# Fitting a nanobody to the AbiEii toxin

A tyrosine, with its broad ring and polar tip, sits on a helix of our target, the nucleotidyl transferase AbiEii toxin of a bacterial type IV toxin-antitoxin system. Around it lie glutamates, small nonpolar residues and a phenylalanine on a strand. Every structure and outcome here is computed, and none comes from a binding measurement.

Target sequence: MHNTIDARIVFGFRGETHSPTATIDLDQLMESGDESPDLHRLLARLNQIDTYSYLYEVMEATPIEFSTPRGLAIECLSDGHFDLQKFIQLWQQQPEFAALHKIAKEHLAIDDLAQHPNIHAALRAAFDAGKQAND

Starting nanobody: EVQLVESGGGLVQAGGSLRLSCAASGSISSKYTAGWYRQAPGKQRVVVASIFPNGNLDYSNSVKGRFTISRDNAKNTVYLQMNSLKPEDTAVYYCWLRQPGEPHYWGQGTQVTVSS

Numbering runs sequentially along each chain, without an antibody scheme. Mutations always belong to the binder, whose binding loops are CDR1, CDR2 and CDR3. Each trial modifies the best design so far and is compared with it.

## Trial 1: T33V and F52I

What happens with valine at position 33 in CDR1 and isoleucine at 52 in CDR2?

Prediction: The variant is expected to be a much weaker binder and is dropped. Originally, Thr33 rests against target Glu57, while Phe52 lies against target Phe13, Tyr54 and Val58. The variant cannot be placed reliably. Losing a hydroxyl or an aromatic ring could each be responsible.

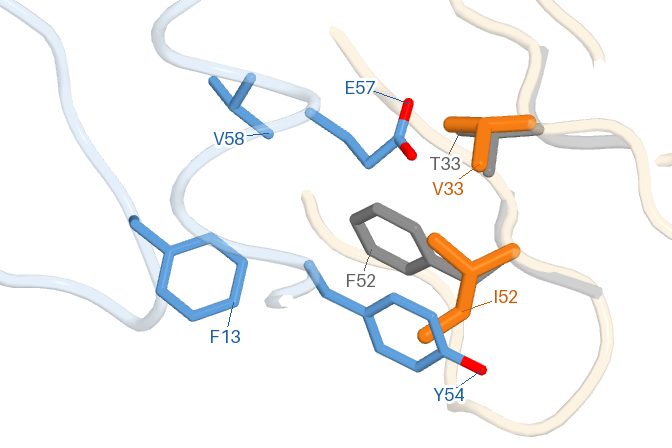
F52I and T33V are overlaid on the earlier pose, with old side chains gray, new ones orange, and target Phe13, Tyr54, Glu57 and Val58 blue. Dashes in these pictures mark polar contacts in a single prediction; the text follows the consensus of the predictions, so the two can differ.

## Trial 2: F52L

How does leucine alone fare at position 52?

Prediction: It is computed to be highly unfavorable, so Phe52 stays. No dependable pose emerges. Leucine is also hydrophobic, which suggests that the target's two rings and valine need the size and flat face of phenylalanine.

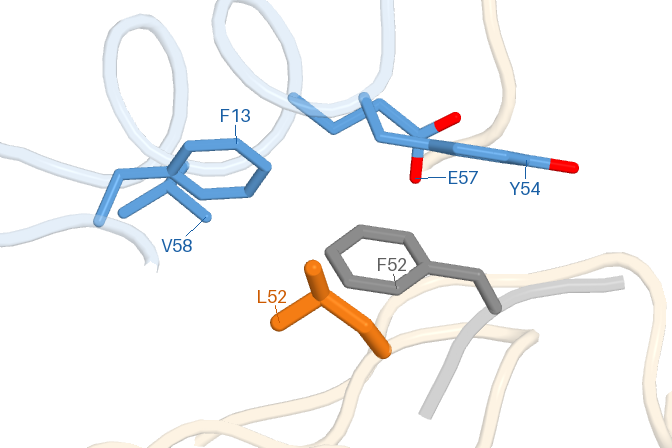
F52L is shown with target Phe13, Tyr54, Glu57 and Val58.

## Trial 3: F52Y and N54Y

What about tyrosines at both 52 and 54 in CDR2?

Prediction: The pair is predicted to bind far worse and is discarded. Phe52 and Asn54 both touched target Tyr54, but the variant's position is uncertain. An added hydroxyl at 52 or a bulky ring at 54 may crowd this patch.

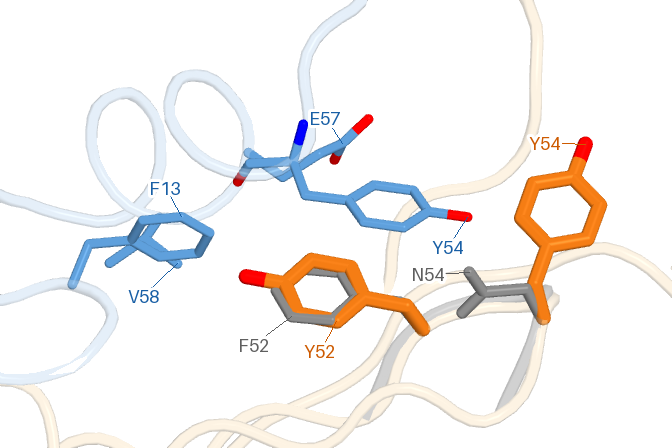
F52Y and N54Y are laid onto the earlier pose beside target Phe13, Tyr54, Glu57 and Val58.

## Trial 4: N56T and P100R

What follows from threonine at 56 in CDR2 and arginine at 100 in CDR3?

Prediction: This design is expected to be a much stronger binder, and both mutations carry forward. Asn56 only grazed target Arg14, and Thr56 holds no lasting contact. Pro100 had no stable partner, whereas Arg100 lies against target Tyr52, as arginines often do with aromatic rings.

Elsewhere, the backbones of binder Asn54 and His104 gain hydrogen bonds to target Tyr54 and Glu60, respectively, and Arg98 meets target Tyr56. Arg100 is a plausible contributor, though neither mutation is tested alone.

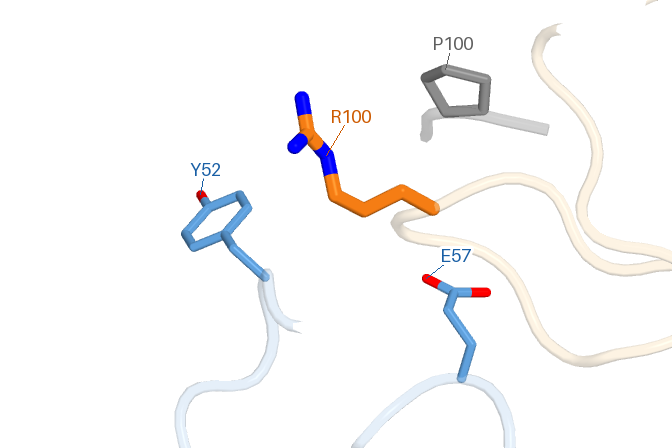
P100R is shown with target Tyr52 and Glu57.

## Trial 5: T33S and R100K

How do serine at 33 and lysine at 100, both conservative swaps, compare?

Prediction: Together they are computed to be very unfavorable and are not kept. Ser33 trades packing against target Glu57 for a hydrogen bond. Lys100 still touches target Tyr52 and bonds to its backbone. However, binder Asn54 loses its backbone bond, Trp96 leaves target Ala61, and Arg98 leaves target Tyr56. These losses may outweigh the new bonds.

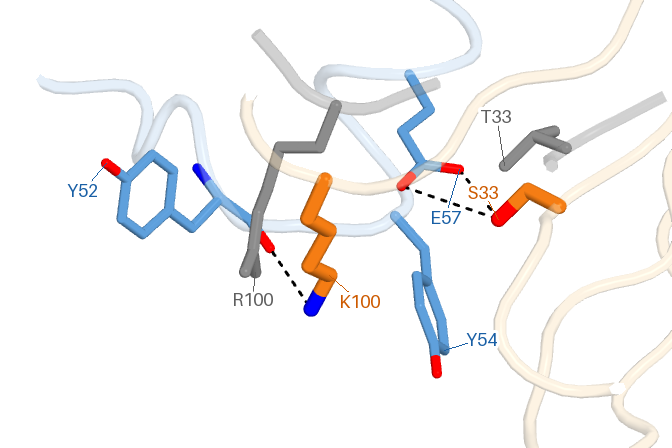
R100K and T33S appear with target Tyr52, Tyr54 and Glu57.

## Trial 6: N54G and D58E

What if CDR2 takes glycine at 54 and glutamate at 58?

Prediction: The variant is predicted to bind much worse and is set aside. Asn54 lay against target Tyr54, while Asp58 touched target Phe13 and Arg14 and hydrogen-bonded to the latter's backbone. Now no convincing pose is found. Glycine may loosen the loop, or glutamate may overshoot that backbone.

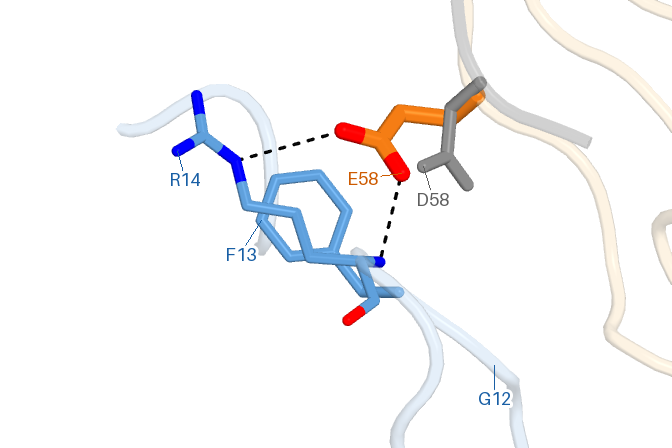
D58E is shown beside target Gly12, Phe13 and Arg14.

## Trial 7: F52M and P53I

How do methionine at 52 and isoleucine at 53 suit CDR2?

Prediction: A far weaker binder is expected, and neither mutation stays. Phe52 and Pro53 both pressed on target Tyr54, but their replacements yield no trustworthy arrangement. Both remain nonpolar, so the trouble is probably shape or flexibility.

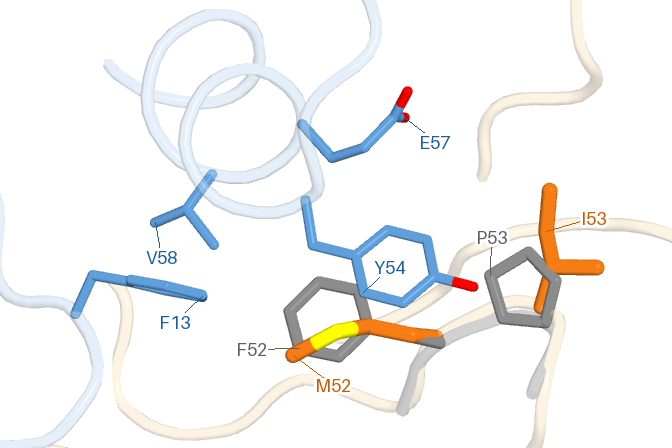
F52M and P53I are overlaid on the earlier pose with target Phe13, Tyr54, Glu57 and Val58.

## Trial 8: P53F

What does phenylalanine at 53 do by itself?

Prediction: It is computed to be strongly unfavorable, so Pro53 remains. The contact with target Tyr54 gives way to an unresolved pose. Proline restricts the backbone and offers a compact packing surface, and the loop may depend on both.

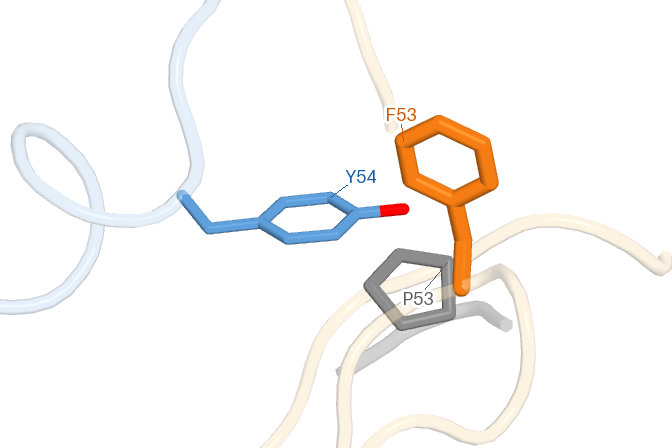
P53F is shown next to target Tyr54.

## Trial 9: P53R and R100K

What about arginine at 53 with lysine at 100?

Prediction: This combination is predicted to bind far worse and is dropped. Arg53 forms a salt bridge with target Glu57 in place of proline's contact with target Tyr54. Lys100 has no steady hold on target Tyr52, Arg98 leaves target Tyr56, and His104 loses backbone-mediated bonds with target Glu60. The salt bridge apparently cannot make up for these losses.

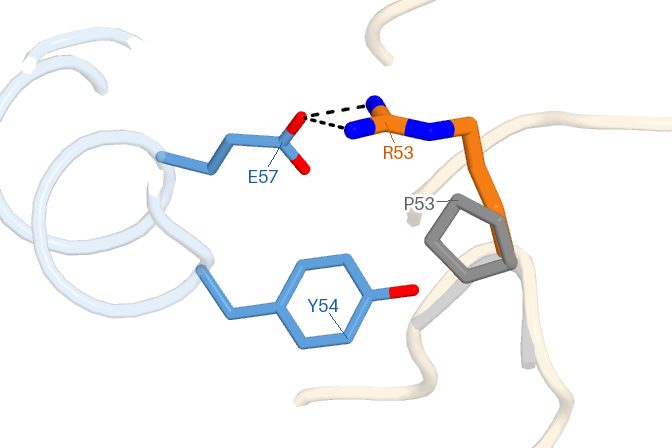
P53R appears with target Tyr54 and Glu57.

## Trial 10: G101Q

What happens when glycine 101 in CDR3 becomes glutamine?

Prediction: The design is expected to be a stronger binder and becomes the best design so far. Gly101 only brushed target Arg41. Gln101 hydrogen-bonds to it through both backbone and side chain, bonds to the backbone of target Thr51, and rests on target Tyr52. An amide can both donate and accept hydrogen bonds, which likely suits this polar spot.

Framework Arg45 and Val47 also gain contacts with target Ala61, although His104 loses its backbone-mediated bonds with target Glu60.

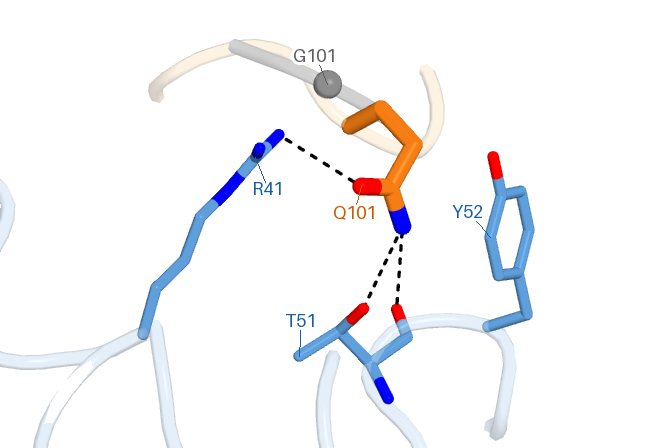
G101Q is shown with target Arg41, Thr51 and Tyr52.

## Trial 11: P53A and T56Y

How does CDR2 respond to alanine at 53 and tyrosine at 56?

Prediction: The pair is computed to be unfavorable and is not adopted. Ala53 lacks proline's contact with target Tyr54, while the new tyrosine packs on that ring, which Thr56 hardly reached. Binder Asn54 exchanges its backbone bond for a side-chain bond, and Arg45 loses its bond to target Ala61. The added ring may not compensate for the missing proline.

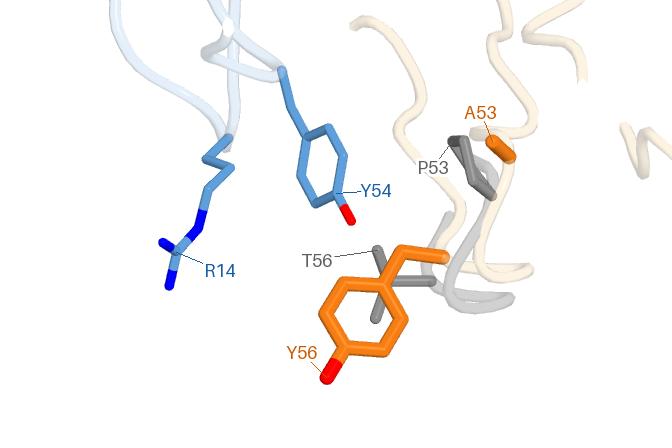
T56Y and P53A appear with target Arg14 and Tyr54.

## Trial 12: T33D and H104Y

What comes of aspartate at 33 and tyrosine at 104 in CDR3?

Prediction: The variant is predicted to bind much worse and is discarded. Thr33 touched target Glu57 and His104 hydrogen-bonded to target Glu60, but the variant has no reliable placement. Aspartate could repel Glu57, or tyrosine could be too long for histidine's bond.

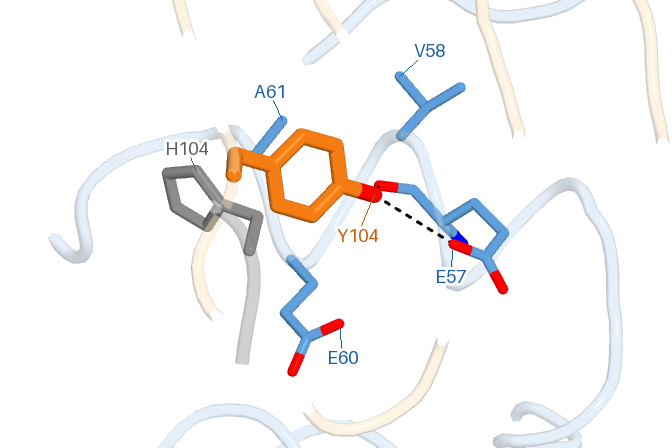
H104Y is shown with target Glu57, Val58, Glu60 and Ala61.

## Trial 13: F52L and P103L

What if leucine at 52 is joined by leucine at 103 in CDR3?

Prediction: A much weaker binder is expected, so both are left behind. Pro103 only skimmed target Glu60, whereas Phe52 occupied the hydrophobic patch. The pose is again uncertain. F52L did this alone, so we learn little about position 103.

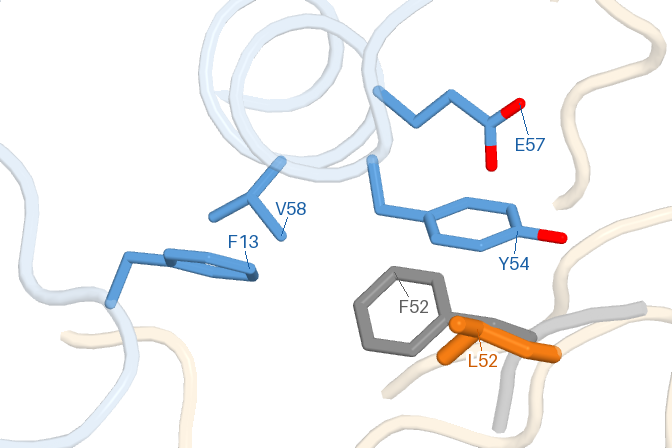
F52L appears among target Phe13, Tyr54, Glu57 and Val58.

## Trial 14: N54W and Q101T

How do tryptophan at 54 and threonine at 101 fare?

Prediction: They are computed to be highly unfavorable and are not retained. Asn54 engaged target Tyr54, and Gln101 reached target Arg41, Thr51 and Tyr52. No credible pose remains. Tryptophan may be too bulky, or threonine too short.

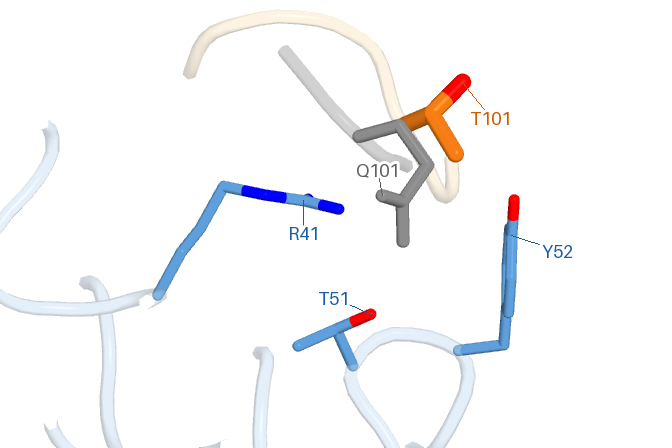
Q101T is shown with target Arg41, Thr51 and Tyr52.

## Trial 15: W96H and R98H

What about histidines at both 96 and 98 in CDR3?

Prediction: This design is predicted to bind better, and both mutations are kept. His96 touches target Ala61 as tryptophan did, and framework Tyr37 and Trp106 now join it. Arg98 formed salt bridges with target Glu57 and Glu60 and touched target Tyr56, but sat near the like-charged target Arg41. His98 simply hydrogen-bonds to Glu57.

Binder Thr33 and Val47 lose some packing, and Gln101 loses its side-chain bond to Arg41. Less repulsion or a closer framework fit may outweigh this, but the two mutations cannot be separated.

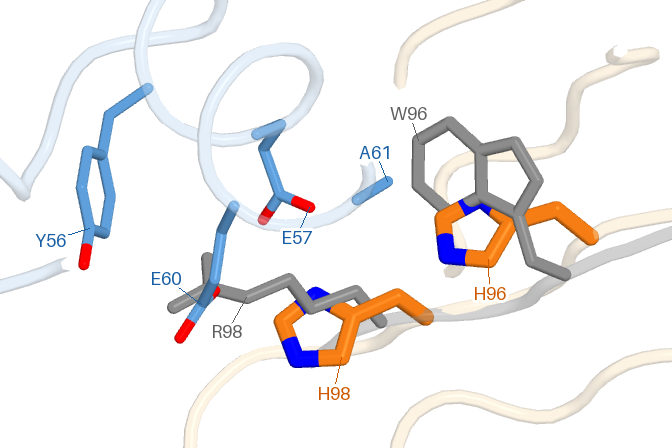
R98H and W96H appear with target Tyr56, Glu57, Glu60 and Ala61.

## Trial 16: T33I and F52Y

What happens with isoleucine at 33 and tyrosine at 52?

Prediction: The variant is expected to be a far weaker binder and is dropped. Thr33 now scarcely met target Glu57, while Phe52 still lay on its usual patch. The variant cannot be positioned with confidence. As in trial 3, a hydroxyl may fit poorly at 52, though it is never tested alone.

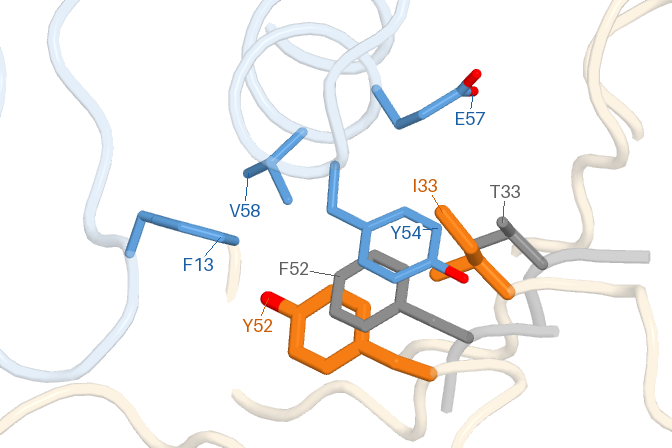
T33I and F52Y are shown with target Phe13, Tyr54, Glu57 and Val58.

## Trial 17: D58S and R100A

How do serine at 58 and alanine at 100 compare?

Prediction: The pair is predicted to bind worse and is not kept. Ser58 preserves aspartate's contacts with target Phe13 and Arg14, but Ala100 no longer holds target Tyr52. Binder Thr33 regains target Glu57, while Asn61 loses its bond to target Gly15 and His96 leaves target Ala61. Losing arginine's reach is a plausible cause, as is losing aspartate's charge near Arg14.

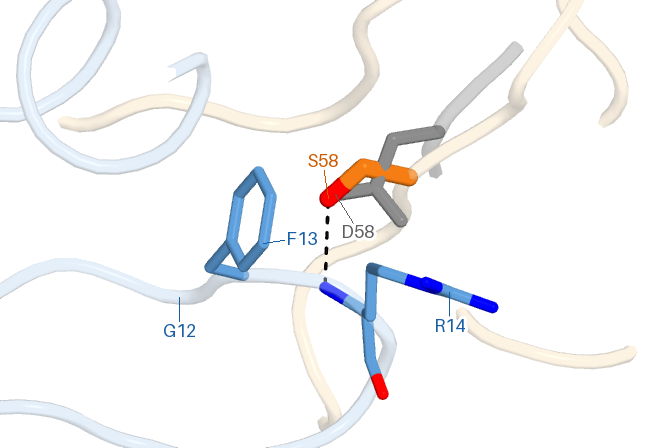
D58S is shown with target Gly12, Phe13 and Arg14.

## What this target wants

The overall best design comes from trial 15 and carries N56T, W96H, R98H, P100R and G101Q. It is expected to be a much stronger binder than the start, and its interface is modelled with confidence.

Final nanobody: EVQLVESGGGLVQAGGSLRLSCAASGSISSKYTAGWYRQAPGKQRVVVASIFPNGTLDYSNSVKGRFTISRDNAKNTVYLQMNSLKPEDTAVYYCHLHQRQEPHYWGQGTQVTVSS

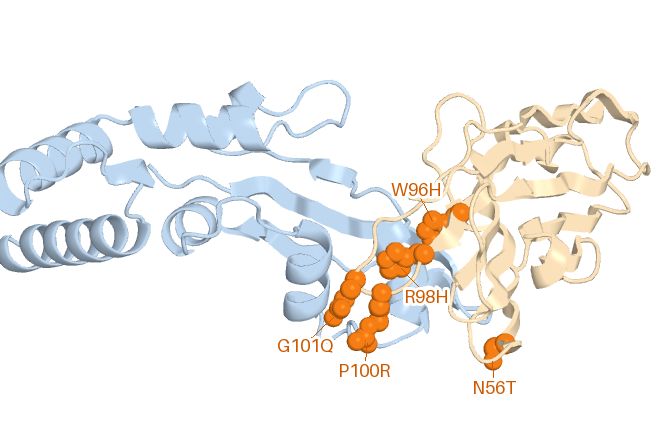
The whole final complex shows the target in pale blue, the binder in pale orange, and side chains that differ from the start as orange spheres.

In CDR2, the predictions favor Phe52 against target Phe13, Tyr54 and Val58, with rigid Pro53 and compact Asn54 beside that tyrosine. A short polar side chain at 58, aspartate in the best design, reaches the backbone of target Arg14.

In CDR3, they favor Arg100 against target Tyr52, and His98 and His104 as hydrogen-bond partners for target Glu57 and Glu60. Glutamine is preferred to glycine at 101, although its contacts are not among those that persist in the final model. Around target Ala61, they favor packing by His96 and framework Tyr37 and Trp106, with Arg45 bonding to its backbone.

The predictions discourage replacing Phe52 or Pro53, most directly with leucine and phenylalanine, respectively. Large rings at 54, shorter residues in place of Arg100 and substitutions at Thr33 also fare poorly, though only in pairs. A new salt bridge or hydrogen bond is not favored when it comes at the cost of packing on the target's tyrosines.